Designing a minibinder for a Streptomyces CdiI immunity protein domain-containing protein

Target sequence: MPETAIGGWLTVLADHLKRSIEEGDVPEPSSPQTHWEWHARFPETAQLLGGWFSQDIVDEFPDHDAAVSDYATTTHPQLVARLVGELHELLALPCLDEGDYALAAAELGMEVGPPEPFSHGAWFQSVATALSST

Starting binder sequence: SRMKKLVKLGKERLGYYLTRLPGISDEDIAKLADELKAMASSEEANDMEAVADFIEELVKKYAPEASKKDIAMVRSGFLSTMEGKKELRNQ

Backbone model:
Amino acid sequence: MPETAIGGWLTVLADHLKRSIEEGDVPEPSSPQTHWEWHARFPETAQLLGGWFSQDIVDEFPDHDAAVSDYATTTHPQLVARLVGELHELLALPCLDEGDYALAAAELGMEVGPPEPFSHGAWFQSVATALSST
Amino acid sequence: SRMKKLVKLGKERLGYYLTRLPGISDEDIAKLADELKAMASSEEANDMEAVADFIEELVKKYAPEASKKDIAMVRSGFLSTMEGKKELRNQ
């Protein structure tokens, strides 16, 4: 069965469980993984990433800081504060590595990666820090 | 692909929660896996809620000391994975 059907996925899970017994290594739990789950848990992060960091950021803003500043000045302060809380929660999720942060960003609508030298996780932290002082 | 990443993330999440259930042995995990494969071939496997109920029953069967929180994490992990696959197909 294809792994995209429920039955196919159950087979994938079953094989994973048997392999985990044989290898004795079960990966740490991952973050939210569905489009819906990510957007339901991190709605303000999706607003920032999808609204200010879609493919056209290079044409609209001189840099990432300008886009973040525009978000902060055009969004209700309580929603900006909610974004900061969401970024802290995202960074506190257990067992995420930089690949997971990149996937989370993409799922939440970010199409233009963080500015050098930032990783996605470091950039999330820098945004949370910058917006906490406002 | 994103579908392959979601399948990988979902199975890893469920594998984590299932293998760490209180009191569950490797033998129990193997039996639970066999029951999942049997369910995969049934007509009930097309019903997301029926499969979620089945997985919850397997947790109760093989890990009777599992808390309500343990069961909820497993059930929610399954449902979240299946909702993600549905959303990708609708794109």

Nothing here is measured in a laboratory: all structures and effects on binding are computational predictions.

Is the variant with binder Gly10 changed to Lys worse at binding than the starting design? Yes, it is predicted to be worse. Gly10, in the binder's first helix, only grazes the target's Trp9 and Gln33, and with lysine there the complex has no reliable modelled arrangement. Glycine has no side chain, so a long, charged replacement may simply lack room. The starting sequence remains the working design.

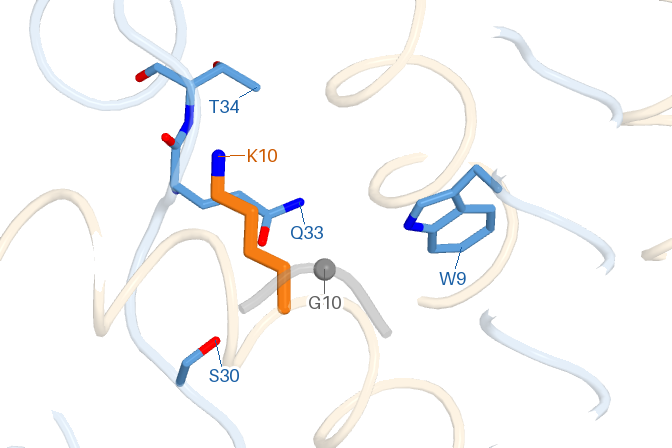
Binder Gly10 to Lys near target Trp9, Ser30 and Gln33, with the old residue in gray, the new one in orange and the target's residues in blue. These views use one predicted model apiece and draw its polar contacts as dashes; the text counts only contacts that most of the models share.

What about binder Glu83 to Asp: good idea or bad idea? Neither, really, as predicted binding holds steady. Neither acid makes a lasting contact with the target from this spot in the fourth helix. Elsewhere, new hydrogen bonds to the target's His39 and Arg82 appear while one to its Ala5 backbone disappears, with no net benefit. Glu83 stays.

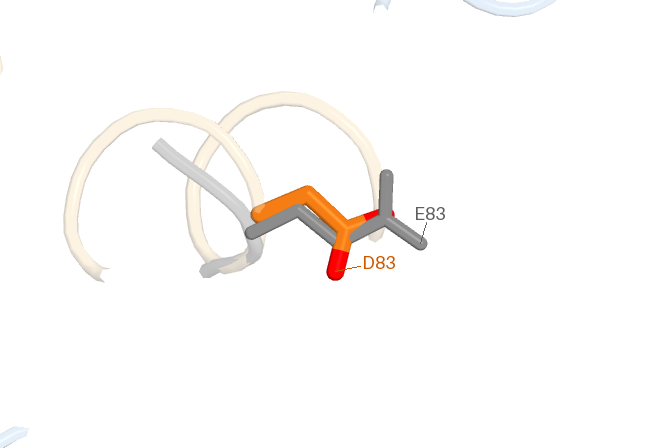
Binder Glu83 to Asp, with no target residue near enough to draw.

Which way does binding move when binder Leu36 changes to Arg? Sharply downward, by prediction. Leu36, in the second helix, rests against the target's Leu13, whereas the arginine variant cannot be placed on the target with confidence. Arginine is probably too long or too highly charged for this largely nonpolar patch, and the substitution is dropped.

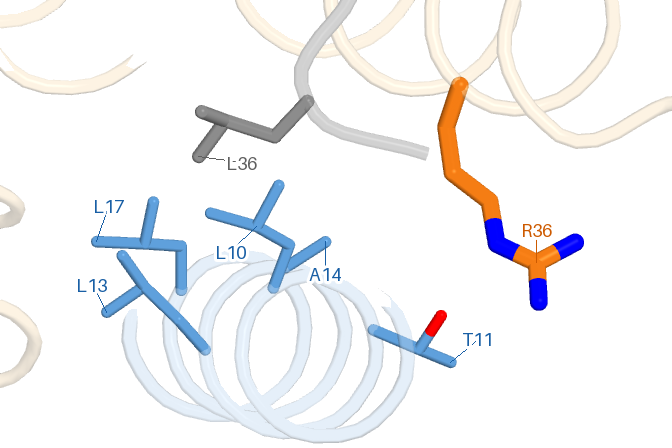
Binder Leu36 to Arg, with target Leu10, Leu13, Ala14 and Leu17.

Is binding impaired by changing binder Lys69 to Ala? Not at all; it is predicted to be greatly enhanced. The lysine, in the fourth helix, has no stable partner on the target, but alanine nestles against the target's His88. The binder also shifts, bringing its Arg2 against target Trp36 and its Lys5 into a salt bridge with target Glu37, though binder Lys85 loses its hydrogen bond to target Ala5. Removing a long, charged side chain may let the helix settle closer. This variant becomes the working design.

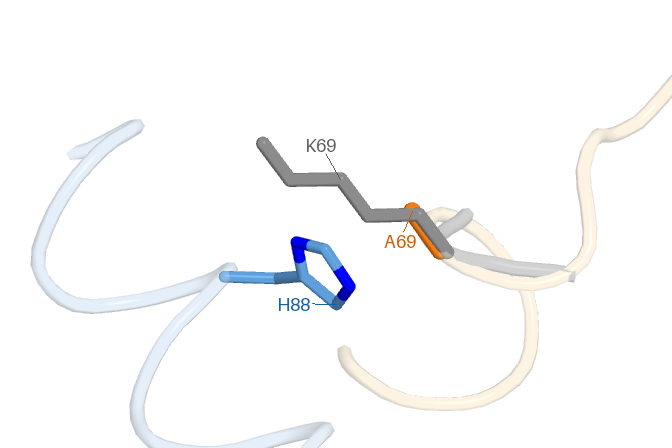
Binder Lys69 to Ala beside target His88.

Does changing binder Lys11 to Arg give a weaker binder than the working design? Yes, the prediction is far weaker. Lys11, in the first helix, lies against the target's Val12 and His16, and with arginine no dependable binding mode emerges. Both residues are positive, so the likely difficulty is shape: arginine's broad, flat tip may not fit where the slimmer lysine does. Lys11 stays.

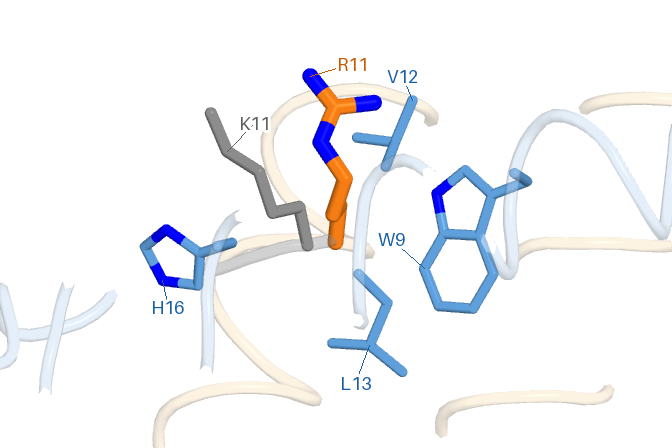
Binder Lys11 to Arg, with target Trp9, Val12, Leu13 and His16.

Is binder Asp26 to Lys a good move or a bad one? A bad one, as predicted binding drops steeply. Either residue touches the target's Ile21 from the second helix, but the binder shifts, and its Arg2 and Lys5 lose their hold on target Trp36 and Glu37. The local contacts do not explain why reversing this charge has such distant effects. Asp26 is retained.

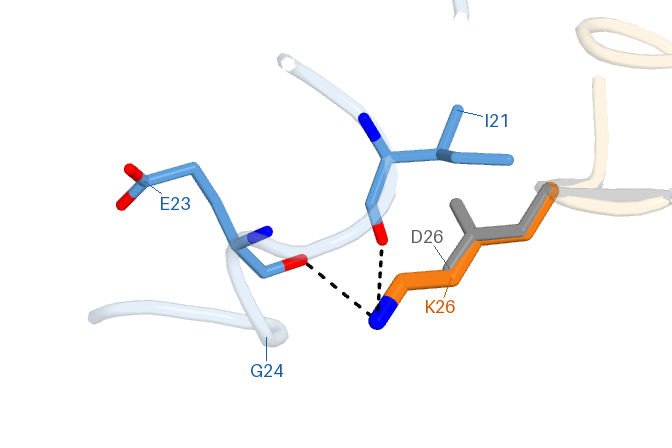
Binder Asp26 to Lys near target Ile21, Glu23 and Gly24.

In which direction does binder Ala45 to Gly push binding? In neither, according to the prediction. This loop residue forms a hydrogen bond to the target's Thr4 through its backbone, which glycine does equally well. The methyl group seems dispensable, but removing it brings no advantage, so the working design keeps alanine.

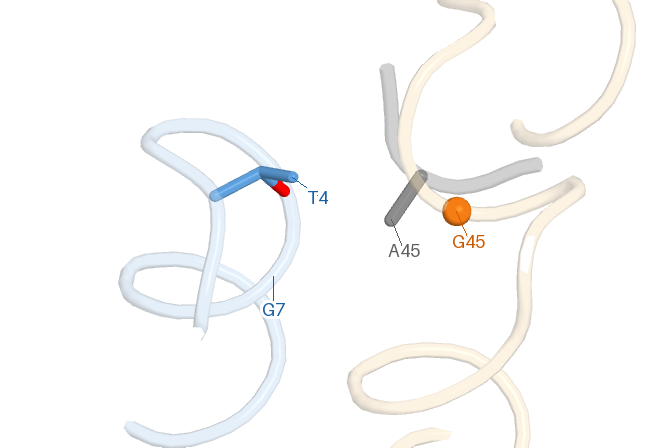
Binder Ala45 to Gly, with target Thr4 and Gly7.

Does binding suffer when binder Tyr16 changes to Val? Yes, it is predicted to suffer badly. From the first helix, the tyrosine ring lies against the target's loop residues Glu28, Pro29 and Pro94; the valine variant has no trustworthy placement. Aromatic rings stack well against prolines, and valine is probably too short to span this surface. Tyr16 stays.

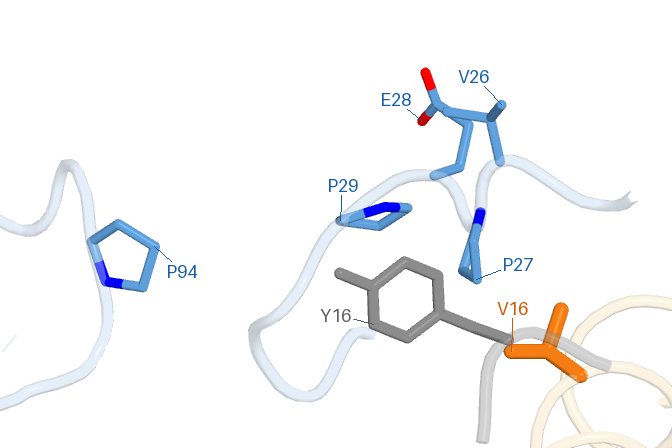
Binder Tyr16 to Val, with target Val26, Glu28, Pro29 and Pro94.

Is the variant with binder Arg13 changed to Glu worse than the working design? Yes, much worse in predicted binding. Arg13, in the first helix, forms a salt bridge with the target's Glu89, despite sitting against the like-charged target Arg41. Glutamate pairs with that Arg41 instead and touches target Glu37. The binder shifts and gains some other contacts, but its Arg2 and Lys5 come away from target Trp36 and Glu37. Relieving a local repulsion apparently cannot pay for disturbing the wider arrangement, and Arg13 is kept.

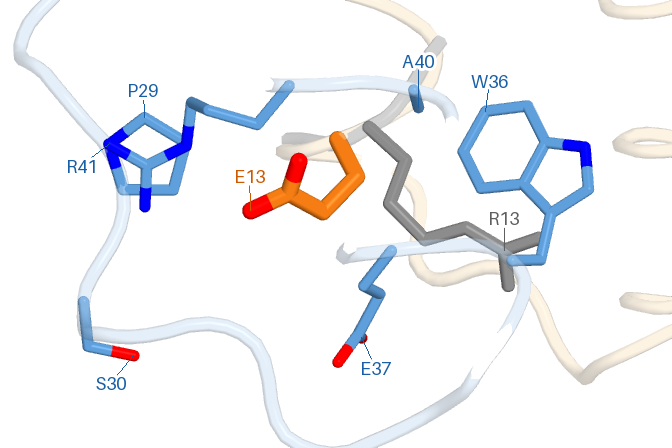
Binder Arg13 to Glu, with target Pro29, Trp36, Glu37 and Arg41.

And binder Ala72 to Leu: good idea or bad idea? Good idea, since predicted affinity rises. The alanine, in the fourth helix, only brushes the target's Gly85, while leucine reaches target Val84. Binder Lys68 also gains a hydrogen bond to the backbone of target Ser132. The larger nonpolar side chain plausibly fills a gap between the helices, and Leu72 joins Ala69 in the working design.

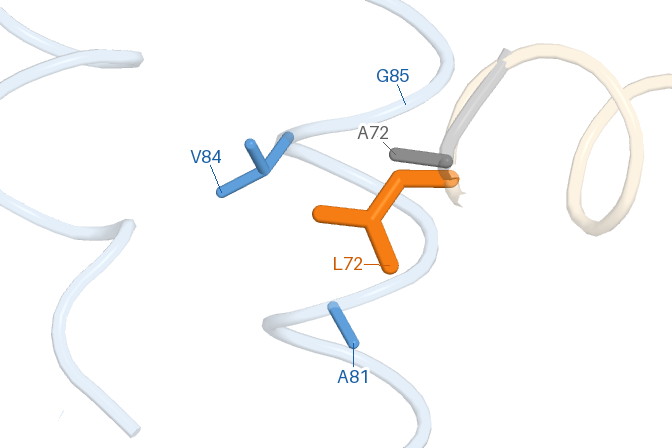
Binder Ala72 to Leu, with target Ala81, Val84 and Gly85.

Does binding go up or down when binder Asn46 changes to Asp? The prediction shows no real movement. Asparagine, in a loop, rests on the target's Thr4, and the similarly sized aspartate makes only glancing contact with target Thr4 and Ile6. This contact probably contributes little. Asn46 stays.

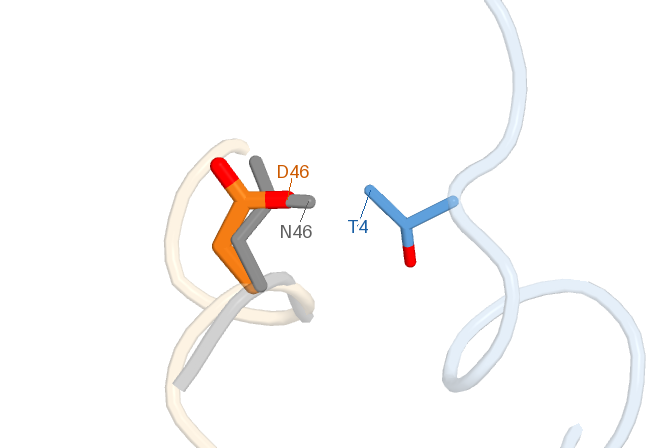
Binder Asn46 to Asp beside target Thr4.

Is binding impaired by changing binder Arg2 to Leu? Yes, it is predicted to be impaired. Both side chains lie against the target's Trp36 from the start of the first helix, and in the variant binder Lys5 touches that ring too. Contact alone is therefore not the explanation. Arginine's positive charge can interact favorably with an aromatic face, which may be what leucine lacks. Arg2 is kept.

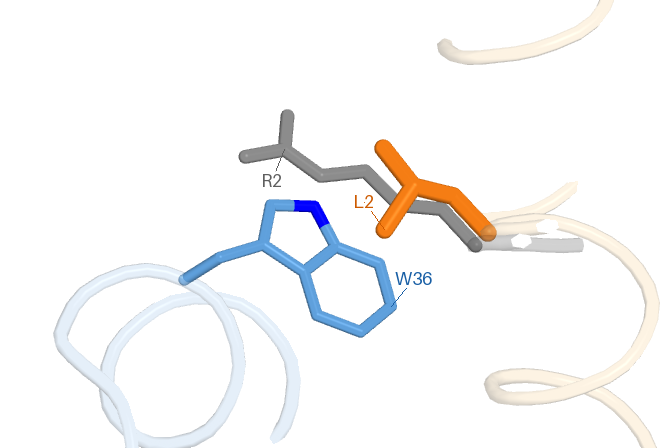
Binder Arg2 to Leu beside target Trp36.

Does the variant with binder Gly77 changed to Ala bind less well than the working design? No, it is predicted to bind better. Glycine has no persistent target contact, alanine just skims the target's Glu89, and binder Arg13 gains contact with target Pro29. So little new contact hardly explains the gain; alanine favors helices much more than glycine and may steady the fourth helix. Ala77 enters the working design.

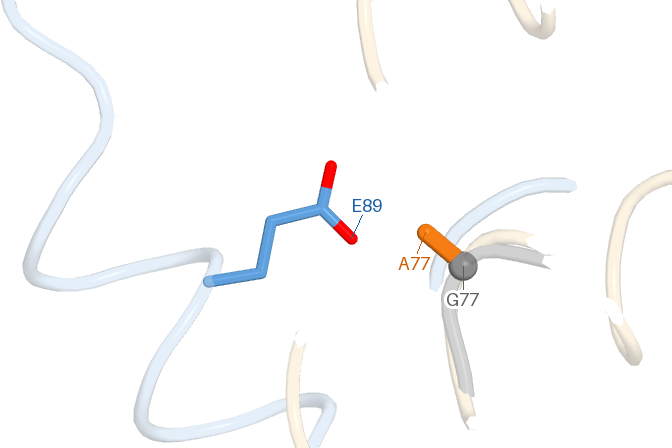
Binder Gly77 to Ala near target Glu89.

Is binder Ser76 to Asp helpful or harmful? Harmful, with a large fall in predicted binding. Ser76, in the fourth helix, hydrogen bonds to the backbone of the target's Arg82 and fits against its Gly85. Aspartate keeps neither contact, and binder Lys5, Leu9 and Tyr16 lose interactions with target Glu37, Arg41 and Pro94, respectively. This close approach seems to suit a small hydrogen bond donor, and aspartate is larger, charged and unable to donate. Ser76 stays.

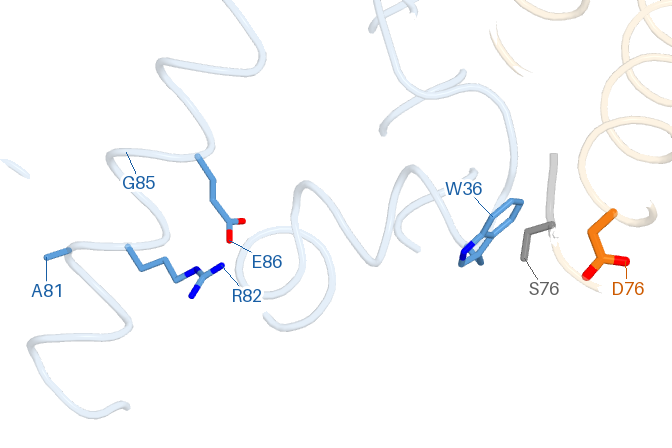
Binder Ser76 to Asp, with target Arg82, Gly85 and Glu86.

Which way does binder Lys68 to Ile shift binding? Neither way, by prediction. The lysine's hydrogen bond from the fourth helix to the target's Ser132 backbone disappears, and isoleucine finds no lasting partner. That bond is evidently worth little, which suggests that it is not the main benefit of Leu72. The working design keeps Lys68.

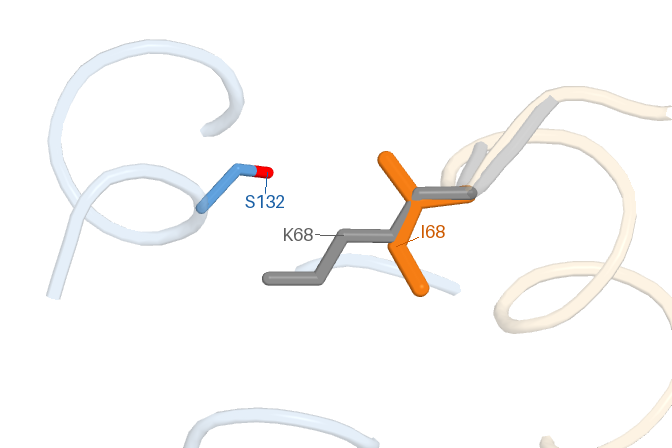
Binder Lys68 to Ile near target Ser132.

Is binding weakened by changing binder Leu36 to Asn? No, it is predicted to be preserved. Leucine's packing on the target's Leu13 gives way to light contact with target Leu10, Leu13 and Ala14. Binder Arg13 gains a hydrogen bond to the target's Arg41 backbone, while binder Tyr16 leaves target Val26. Since a compact polar residue is tolerated, arginine's trouble here is more likely its length or charge than the loss of leucine. Leu36 stays.

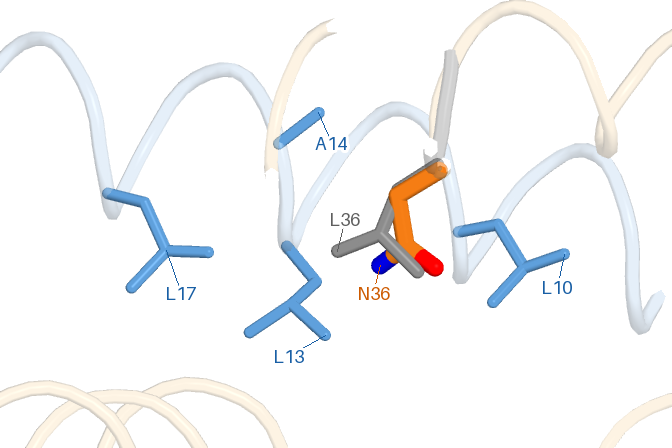
Binder Leu36 to Asn, with target Leu10, Leu13, Ala14 and Leu17.

Is the variant with binder Arg89 changed to Met worse than the working design? No, their predicted binding is comparable. Near the end of the fourth helix, arginine by now has no consistent target contact, and methionine only grazes the target's Thr4. Binder Lys85 regains its hydrogen bond to the target's Ala5 backbone, without apparent benefit. Arg89 is retained.

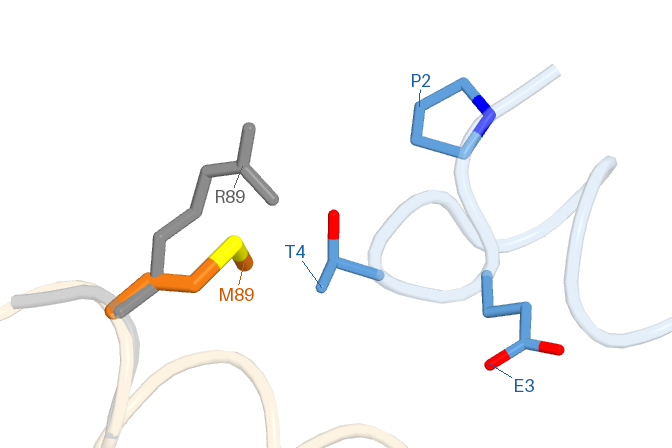
Binder Arg89 to Met, with target Pro2, Glu3 and Thr4.

The best design overall carries Lys69 to Ala, Ala72 to Leu and Gly77 to Ala, all in the fourth helix. It has a confidently modelled interface and is predicted to bind far better than the starting design.

Final binder sequence: SRMKKLVKLGKERLGYYLTRLPGISDEDIAKLADELKAMASSEEANDMEAVADFIEELVKKYAPEASKADILMVRSAFLSTMEGKKELRNQ

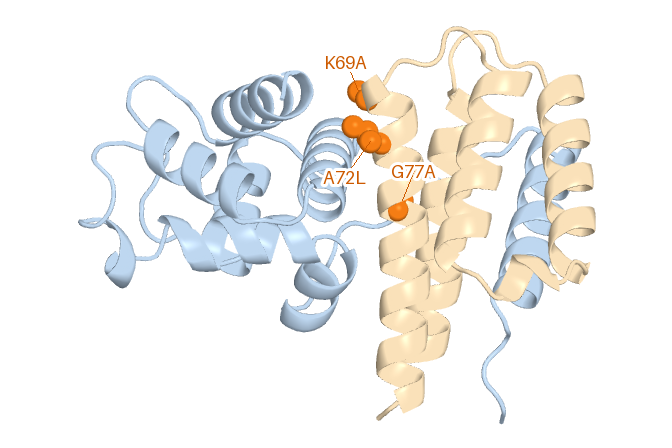
The whole final complex, with the target in pale blue, the binder in pale orange and the side chains that differ from the start as orange spheres.

What does this target want from a binder? The predictions favor a first helix with tiny Gly10, slender Lys11 against target Val12 and His16, and aromatic Tyr16 against target Pro29 and Pro94. They also favor positive side chains on that helix: Arg2 on target Trp36, Lys5 paired with target Glu37 and Arg13 with target Glu89. Nonpolar binder residues such as Val7, Leu14, Leu18 and Phe78 cover the target's Ile6, Trp9, Leu13 and Leu17, and binder Asp34 and Lys37 pair with target Lys18 and Asp15, although no variant tests these positions.

Along the binder's fourth helix, the predictions favor small Ala69 by target His88, larger nonpolar Leu72 on target Val84, the small donor Ser76 at the target's Arg82 backbone and helix-friendly Ala77. Binder positions 45, 46, 68, 83 and 89 tolerate the substitutions tried, and position 36 accepts leucine or asparagine. The predictions argue against long, charged side chains at binder positions 10, 36 and 69, arginine at 11, leucine at 2, valine at 16, an acid at 76, and charge reversals at 13 and 26.